# Side-chain variants of a minibinder against a cyanobacterial FkbM domain-containing protein

A helical surface that mixes aliphatic and aromatic side chains with lysine and arginine poses a chemical problem: a partner must accommodate nonpolar groups and positive charges within the same site. Here that surface belongs to a methyltransferase FkbM domain-containing protein from Cyanophyceae, and the partner is a 70-residue minibinder. All structures and binding outcomes described below are computed predictions, and none comes from an experiment.

Target sequence: MFDSFVIVIKIKFVITSFLRTWRFILNHPLASRNLPEAIKLWFKWQVGSRILKMPVVVPFVGDSQLVAELGMTGATGNIYTGLHEFTDMAFCLHLLRVGDLFVDVGANIGSYTVLSSKVVGANSLAIEPVPTTYKRLRRNIDLNDISSLVDSRCCAAGKNHGSIKFSSDMDTTNQVVGADYKGNSIEVPVESLDYILEKLQPTLIKIDVEGFEPEVIEGSRKILTSDCLLAVLLETVDPSIEKTLRESGFQPGNYDPFKRELKTSAHNHLSNNYLWIRNLSKVEDRCKTAPQYQVLGVDF

Starting binder sequence: MKIIKVKVINKSKEVRKLMKELYLKVAEDTFKAVNGNADLAYEVVKEFAEYLEQFQGEGDEDEFDIIFKD

Computed backbone of the complex, before any changes:
Amino acid sequence: MFDSFVIVIKIKFVITSFLRTWRFILNHPLASRNLPEAIKLWFKWQVGSRILKMPVVVPFVGDSQLVAELGMTGATGNIYTGLHEFTDMAFCLHLLRVGDLFVDVGANIGSYTVLSSKVVGANSLAIEPVPTTYKRLRRNIDLNDISSLVDSRCCAAGKNHGSIKFSSDMDTTNQVVGADYKGNSIEVPVESLDYILEKLQPTLIKIDVEGFEPEVIEGSRKILTSDCLLAVLLETVDPSIEKTLRESGFQPGNYDPFKRELKTSAHNHLSNNYLWIRNLSKVEDRCKTAPQYQVLGVDF
Amino acid sequence: MKIIKVKVINKSKEVRKLMKELYLKVAEDTFKAVNGNADLAYEVVKEFAEYLEQFQGEGDEDEFDIIFKD
């Protein structure tokens, strides 16, 4: 018996996907400090998820937990790297305090919301437009017993009140699509952050909406001038977003969670998101005085 | 010097070749990522080798060594 051309192509694809994840773990700022444990956790997940074929509750940070499912590619990275987006997640842990408001735009399954409200004890407003993803967000809120700290909204953040279409045939990469999209889609309500956050005082806003960031920023012009807002994390930045943030008094920041050092220079692209800060002395003081956390046996 | 002895089992010679290439690429990438620390590279790549052994089927066997230099 010998392989068909199709079998060889499938194996090459699997190998390529494996090497991508292997390299991600090897170069991850937290996992790279305890590679044997990270790799062991990755393989336990690969075996366990395929045997059980059902959602599994896994430890996260401290006493917090997340529900993991096979096929949640980006979100499951927390299992084997400890903190999938280490630098930015550590920044959230170090910046936020009890009584603060964290705004999680594009909350997905709520990893950042859980860090902010379960681990730190801050208030959160979590915004997730896709109903199936929103259900997973709600599940993690309930699992961690943080419903009293978290307000959640099943809508998109955008420029104006209205509705938009999202792809519904992708996992964690569902995105805004046009009217002529041929795959499955859903229509979701849209609100501006200026409307949602009217009379609220956020400390930190994270925006991760798979390319819809310009529309979110356009709807946030008032809230971006709020004196309480110390930092913004953005997955994507274009020249118009940068101009708006600078006009609102923000400057780029680069954070080192191990040294607890913040440098205000052009983004070095060593983190997953772009950090923009205002009131440098207060942000620095919060980061220096934050509790120590331990993840994958690594302190920060 | 650290040595990992690897067996690749599959009916297809082409599949066994691809798997050997995967092992060697993993070993090389790992060794570079740990800045030439042979003990750590061995520990990490051994986990990988043990993981893949769980999914070996039936067929012909190829053997080779992965060697991390001192």
């Amino acid at each position: 018996m010998f392989d068909s051309f199709v079998i060889v192509i499938k194996i090459k694809f699997v190998i390529t996907s494996f090497l991508r994840t292997w390299r991600f773990i090897l170069n991850h700022p937290l996992a790279s400090r305890n590679l044997p444990e990270a790799i062991k956790l990755w393989f336990k997940w690969q075996v366990g998820s395929r045997i059980l074929k059902m959602p599994v509750v896994v430890p996260f940070v401290g006493d917090s937990q997340l529900v993991a499912e096979l096929g949640m590619t980006g979100a499951t990275g927390n299992i084997y790297t400890g903190l999938h987006e280490f630098t930015d997640m550590a920044f959230c842990l170090h910046l936020l305090r009890v009584g603060d408001l964290f705004v999680d735009v594009g909350a997905n399954i709520g990893s950042y919301t859980v860090l902010s409200s379960k681990v730190v004890g801050a208030n959160s407003l979590a915004i997730e437009p896709v109903p199936t993803t929103y259900k997973r967000l709600r599940r993690n809120i309930d699992l961690n017993d943080i419903s009293s700290l978290v307000d959640s909204r099943c809508c998109a953040a955008g420029k104006n009140h209205g509705s938009i279409k999202f792809s519904s045939d992708m996992d964690t990469t569902n995105q805004v699509v046009g009217a002529d999209y041929k795959g499955n889609s859903i229509e979701v309500p849209v609100e501006s952050l200026d409307y949602i956050l009217e009379k609220l005082q956020p400390t930190l806003i994270k925006i991760d909406v798979e390319g819809f960031e310009p529309e979110v920023i356009e709807g946030s012009r008032k809230i971006l001038t709020s004196d309480c807002l110390l930092a913004v994390l953005l997955e994507t930045v274009d020249p118009s977003i940068e101009k708006t943030l600078r006009e609102s008094g923000f400057q780029p920041g680069n954070y080192d969670p191990f040294k607890r050092e913040l440098k205000t220079s052009a983004h070095n692209h060593l983190s997953n998101n772009y950090l923009w800060i205002r009131n440098l002395s207060k942000v620095e003081d919060r980061c220096k005085t934050a509790p120590q956390y331990q993840v994958l046996g690594v302190d920060f | 010097m650290k040595i990992i002895k690897v067996k690749v089992i599959n009916k297809s010679k082409e599949v066994r070749k691809l798997m050997k290439e995967l092992y060697l690429k993993v070993a090389e990438d790992t060794f570079k990522a740990v800045n030439g620390n042979a003990d750590l590279a061995y520990e990490v790549v051994k986990e990988f080798a043990e993981y893949l052994e769980q999914f070996q089927g039936e067929g012909d066997e190829d053997e080779f060594d992965i060697i991390f230099k001192d």

Binder helix 1 runs along the target from V8 to L26, and binder helix 2 covers target residues between L35 and V47. Both helices reach target F18 and W22. Each candidate is made from the best design so far and compared with it.

## L40E

Binder L40, in helix 2, rests against target P36, and this candidate replaces it with glutamate. The mutation is expected to reduce affinity and is not kept.

The variant cannot be placed on the target with confidence, so the contacts of E40 are unknown. A carboxylate is probably a poor substitute for leucine beside a nonpolar proline ring.

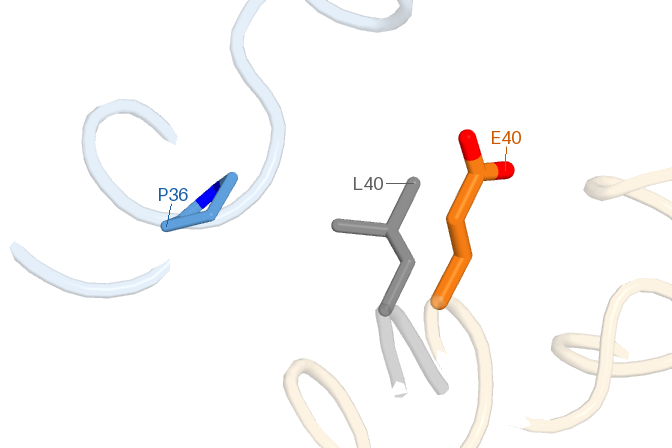
Binder mutation L40E beside target P36, with the old side chain in gray, the new one in orange and the target residue in blue. Only one of the repeated predictions is pictured each time, with dashes for its possible hydrogen bonds; the text counts only contacts that most of the models share.

## Y51F

Binder Y51, in helix 2, contacts target F43, Q46 and V47, and phenylalanine removes only its hydroxyl. The candidate is predicted to bind more tightly and becomes the best design so far.

F51 stays against F43 and V47 but leaves Q46. A plausible reading is that the ring suits these nonpolar neighbours, while the hydroxyl gains too little to repay partial removal from water.

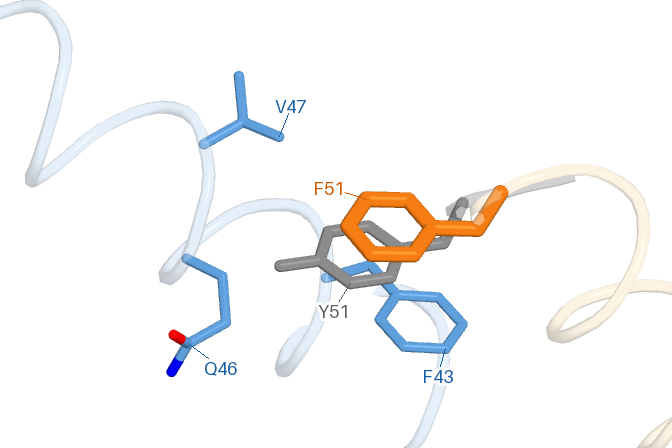
Binder mutation Y51F with target F43, Q46 and V47.

## K25V+E47N

Binder K25, in helix 1, touches target L19 and lies near the like charge of target R23. Binder E47, in helix 2, only grazes target I39, K40 and F43. With valine at 25 and asparagine at 47, the predicted effect is negative, and neither mutation is retained.

V25 still meets L19, while N47 only brushes F43. Removing the lysine charge near R23 is evidently not enough to make this pair favourable, though the loss cannot be assigned to either mutation alone.

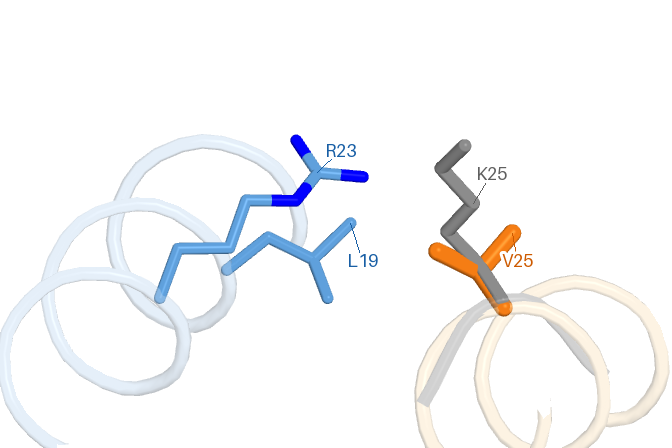
Binder mutation K25V with target L19 and R23.

## V15I+E43F

This candidate enlarges binder V15, which meets target I11 from helix 1, to isoleucine. It also puts phenylalanine in place of binder E43, which meets target P36 from helix 2. The modelled interaction gets much weaker, and the pair is discarded.

No reliable bound arrangement emerges. Both mutations add bulk, so crowding at either site is possible, but there are no contacts to confirm it.

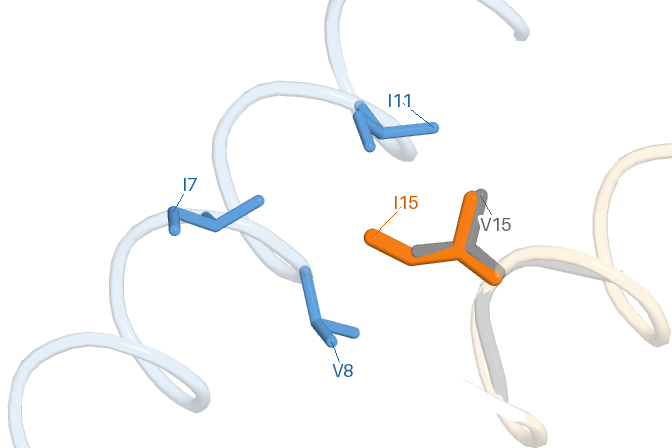
Binder mutation V15I with target I7, V8 and I11.

## L22F+K25Q

In helix 1, binder L22 sits among target I15, F18 and L19 and becomes phenylalanine. Binder K25, against target L19 and near R23, becomes glutamine. Together the mutations are expected to enhance affinity greatly, and both are carried forward with Y51F.

F22 has the same neighbours as the leucine, and Q25 keeps L19 without placing a positive charge near R23. The larger ring may fill the nonpolar patch better while the neutral amide relieves repulsion, but their separate shares are unknown.

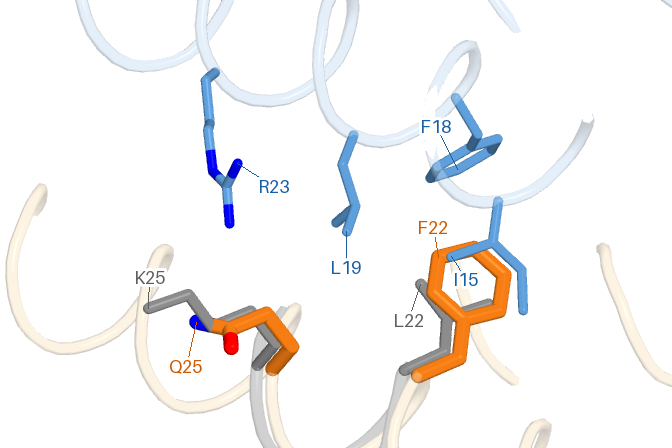
Binder mutations L22F+K25Q with target I15, F18, L19 and R23.

## E14D+F51R

Binder E14, which lies against target V8 from helix 1, is shortened to aspartate. Binder F51, whose main partner is now target F43, becomes arginine. The pair is predicted to impair binding severely and is set aside.

D14 hardly reaches V8. R51 remains against F43, and binder F55 settles onto target V47. The cost may come from a charge on a nonpolar surface, the shorter reach at position 14, or both.

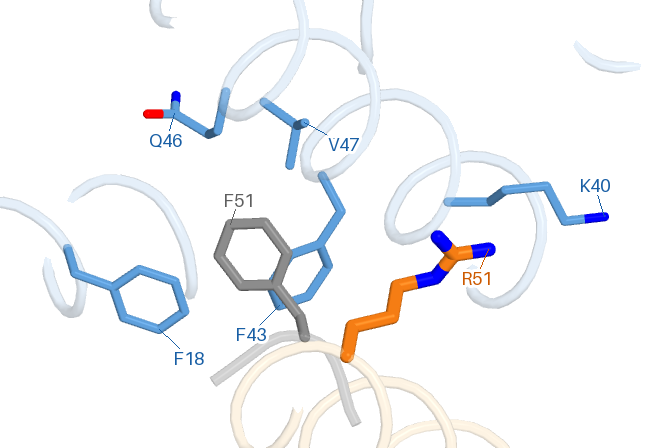
Binder mutation F51R with target F18, K40, F43, Q46 and V47.

## E43N+F48M

In helix 2, asparagine replaces binder E43, a neighbour of target P36. Methionine replaces binder F48, which nests among target F18, W22 and F43. This candidate is predicted to bind far more weakly, so the best design so far is unchanged.

N43 has no persistent partner on the target. M48 touches the same aromatic residues, and binder L52 gains contact with target F18. A flexible thioether may fit this cluster less well than a flat ring, although the lost P36 contact could also matter.

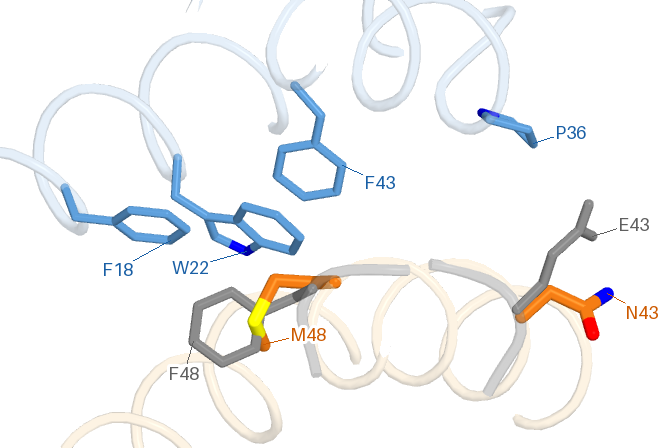
Binder mutations E43N+F48M with target F18, W22, P36 and F43.

## F51A

Binder F51, in contact with target F43, is cut back to alanine. The predicted effect is strongly negative, and phenylalanine stays.

A51 still touches F43, but a methyl group presumably covers much less of it. Because the mutation stands alone, it supports a substantial role for the ring at this position.

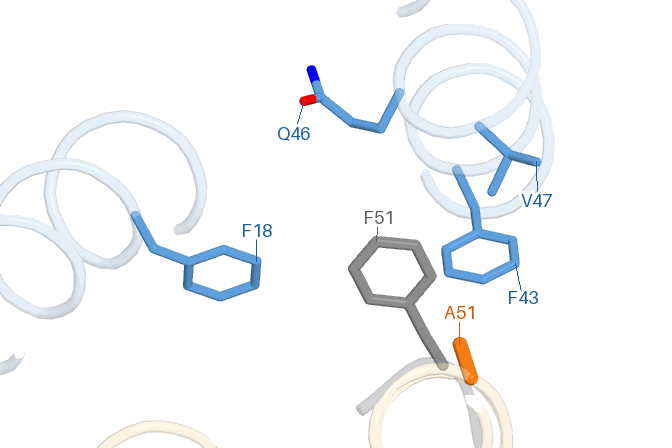
Binder mutation F51A with target F18, F43, Q46 and V47.

## Q25E

Binder Q25 leans on target L19, and glutamate keeps nearly the same shape while adding a negative charge. The mutation is expected to reduce affinity sharply and is not adopted.

E25 retains L19 and forms a salt bridge with target R23, so the contacts do not explain the result. One possibility is that a second carboxylate is unfavourable near binder D29, which pairs with R23 in the starting design.

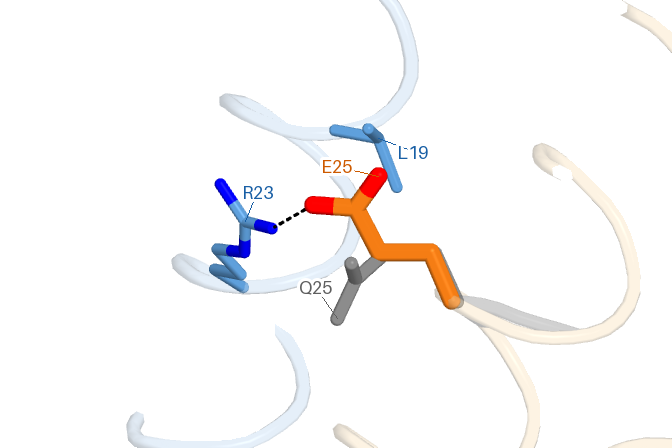
Binder mutation Q25E with target L19 and R23.

## F22L+F48N

Binder F22, against target I15, F18 and L19, returns to leucine. Binder F48, against target F18, W22 and F43, becomes asparagine. The modelled interaction gets far weaker, and both phenylalanines are kept.

The placement of this variant is too uncertain to define contacts. Losing both rings around target F18 probably undermines the nonpolar centre of the interface, but neither mutation is tested alone.

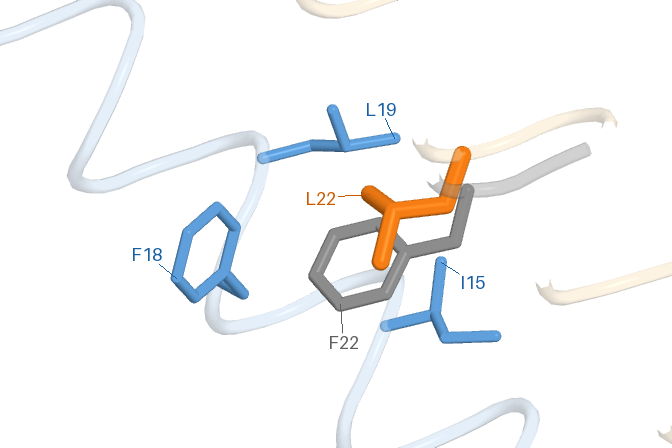
Binder mutation F22L with target I15, F18 and L19.

## V44L

Binder V44, in helix 2, contacts target W22, L35 and P36 and is lengthened to leucine. Predicted binding is essentially unchanged, and the best design so far retains valine.

L44 keeps L35 and P36 but loses W22. The position appears to accept either aliphatic side chain, with no net return on the extra carbon.

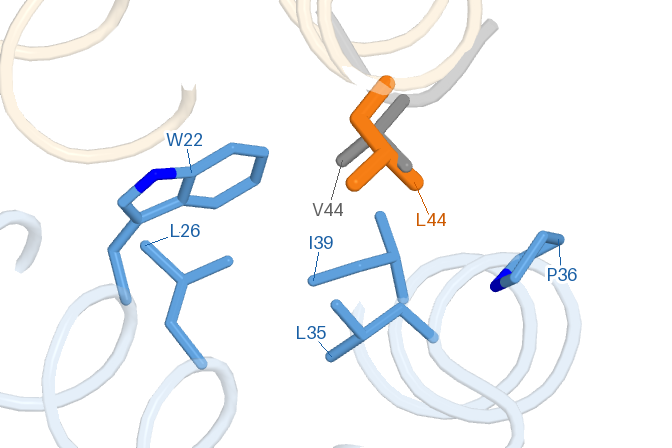
Binder mutation V44L with target W22, L26, L35, P36 and I39.

## F55D

Binder F55, in helix 2, makes only glancing contact with target V47 and is exchanged for aspartate. The mutation is predicted to impair binding greatly and is dropped.

D55 holds no lasting contact with the target. So small a change in contacts hardly explains the size of the effect. The ring may support the binder's own packing, or aspartate may destabilize the helix.

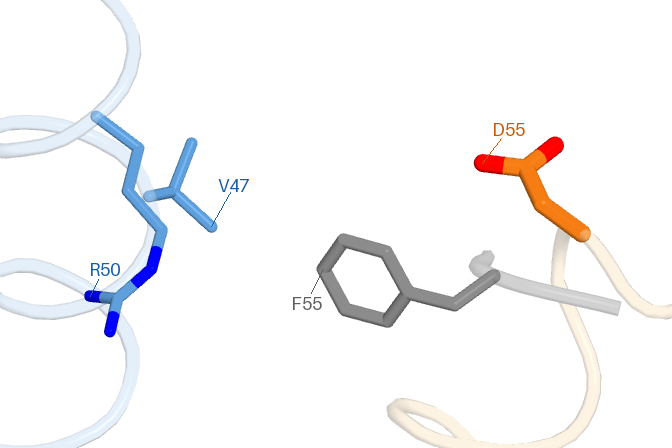
Binder mutation F55D with target V47 and R50.

## L18Y+A33Y

Tyrosine is introduced twice in helix 1: at binder L18, now touching target V8 and K12, and at binder A33, touching target L26. The candidate is predicted to bind much more weakly, and neither mutation goes forward.

The model yields no dependable complex. A bulky phenol may not fit at one or both sites, particularly where it replaces a methyl group, though the two effects cannot be separated.

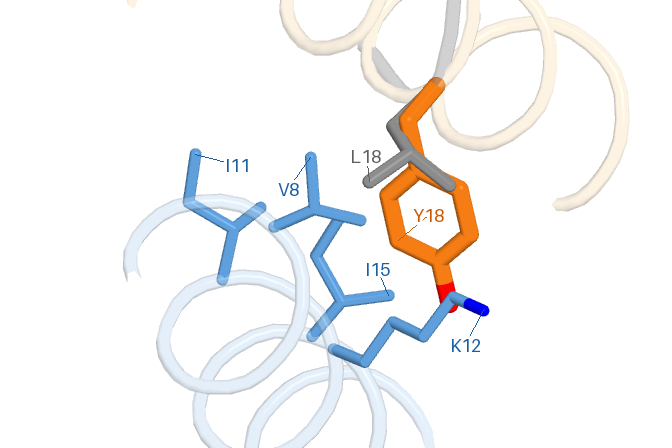
Binder mutation L18Y with target V8, I11, K12 and I15.

## E47L

Binder E47, which skims target I39, K40 and F43, becomes leucine. The mutation is predicted to improve binding and is retained.

L47 lies firmly against target P36, I39 and K40. Leucine probably covers nonpolar surface that glutamate leaves unused, perhaps including the hydrocarbon stem of the lysine.

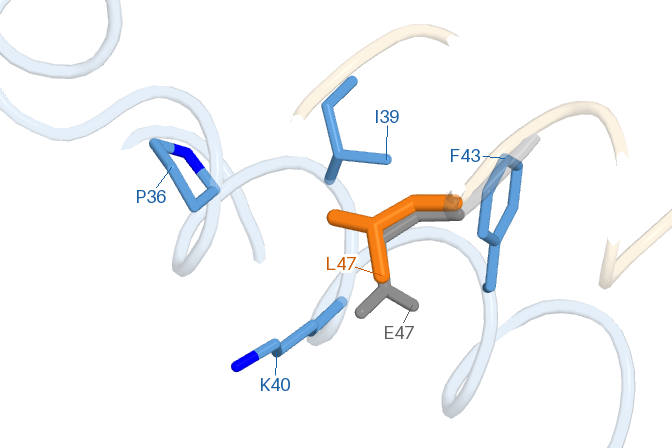
Binder mutation E47L with target P36, I39, K40 and F43.

## L22F+K25Q+E47L+Y51F

The best design overall combines these four mutations. It is predicted to bind far more tightly than the starting design, and its interface is modelled with confidence.

Final binder sequence: MKIIKVKVINKSKEVRKLMKEFYLQVAEDTFKAVNGNADLAYEVVKLFAEFLEQFQGEGDEDEFDIIFKD

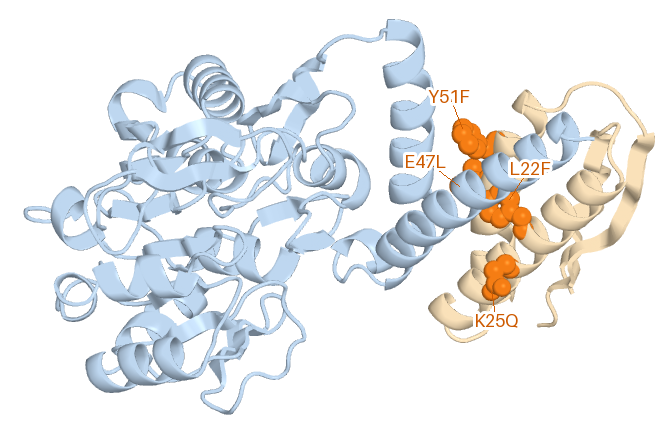
The whole final complex, with the target in pale blue, the binder in pale orange and the side chains that differ from the start as orange spheres.

## What the predictions favour at this site

The predictions favour a largely nonpolar face across both binder helices, centred on phenylalanines at 22, 48 and 51 that together cover target I15, F18, L19, W22 and F43. Aliphatic binder residues flank them: V15 and L18 near target I11, V26 on W22, A33 on L26, and L40, L47 and valine or leucine at 44 around P36.

The favoured polar residues are specifically placed. Binder D29 forms a salt bridge with target R23, binder T30 hydrogen-bonds to target W22 and binder E43 rests on target P36, although none is varied alone. At binder position 25, neutral glutamine is strongly preferred to glutamate.

The predictions argue against acidic residues at binder positions 25, 40 and 55, and against trimming the ring at 51. Paired mutations also suggest caution about replacing F48, charging position 51, or adding large rings at 18, 33 or 43. Overall, modelled affinity here seems to depend more on well-fitted nonpolar packing than on offering an acid to every nearby positive charge.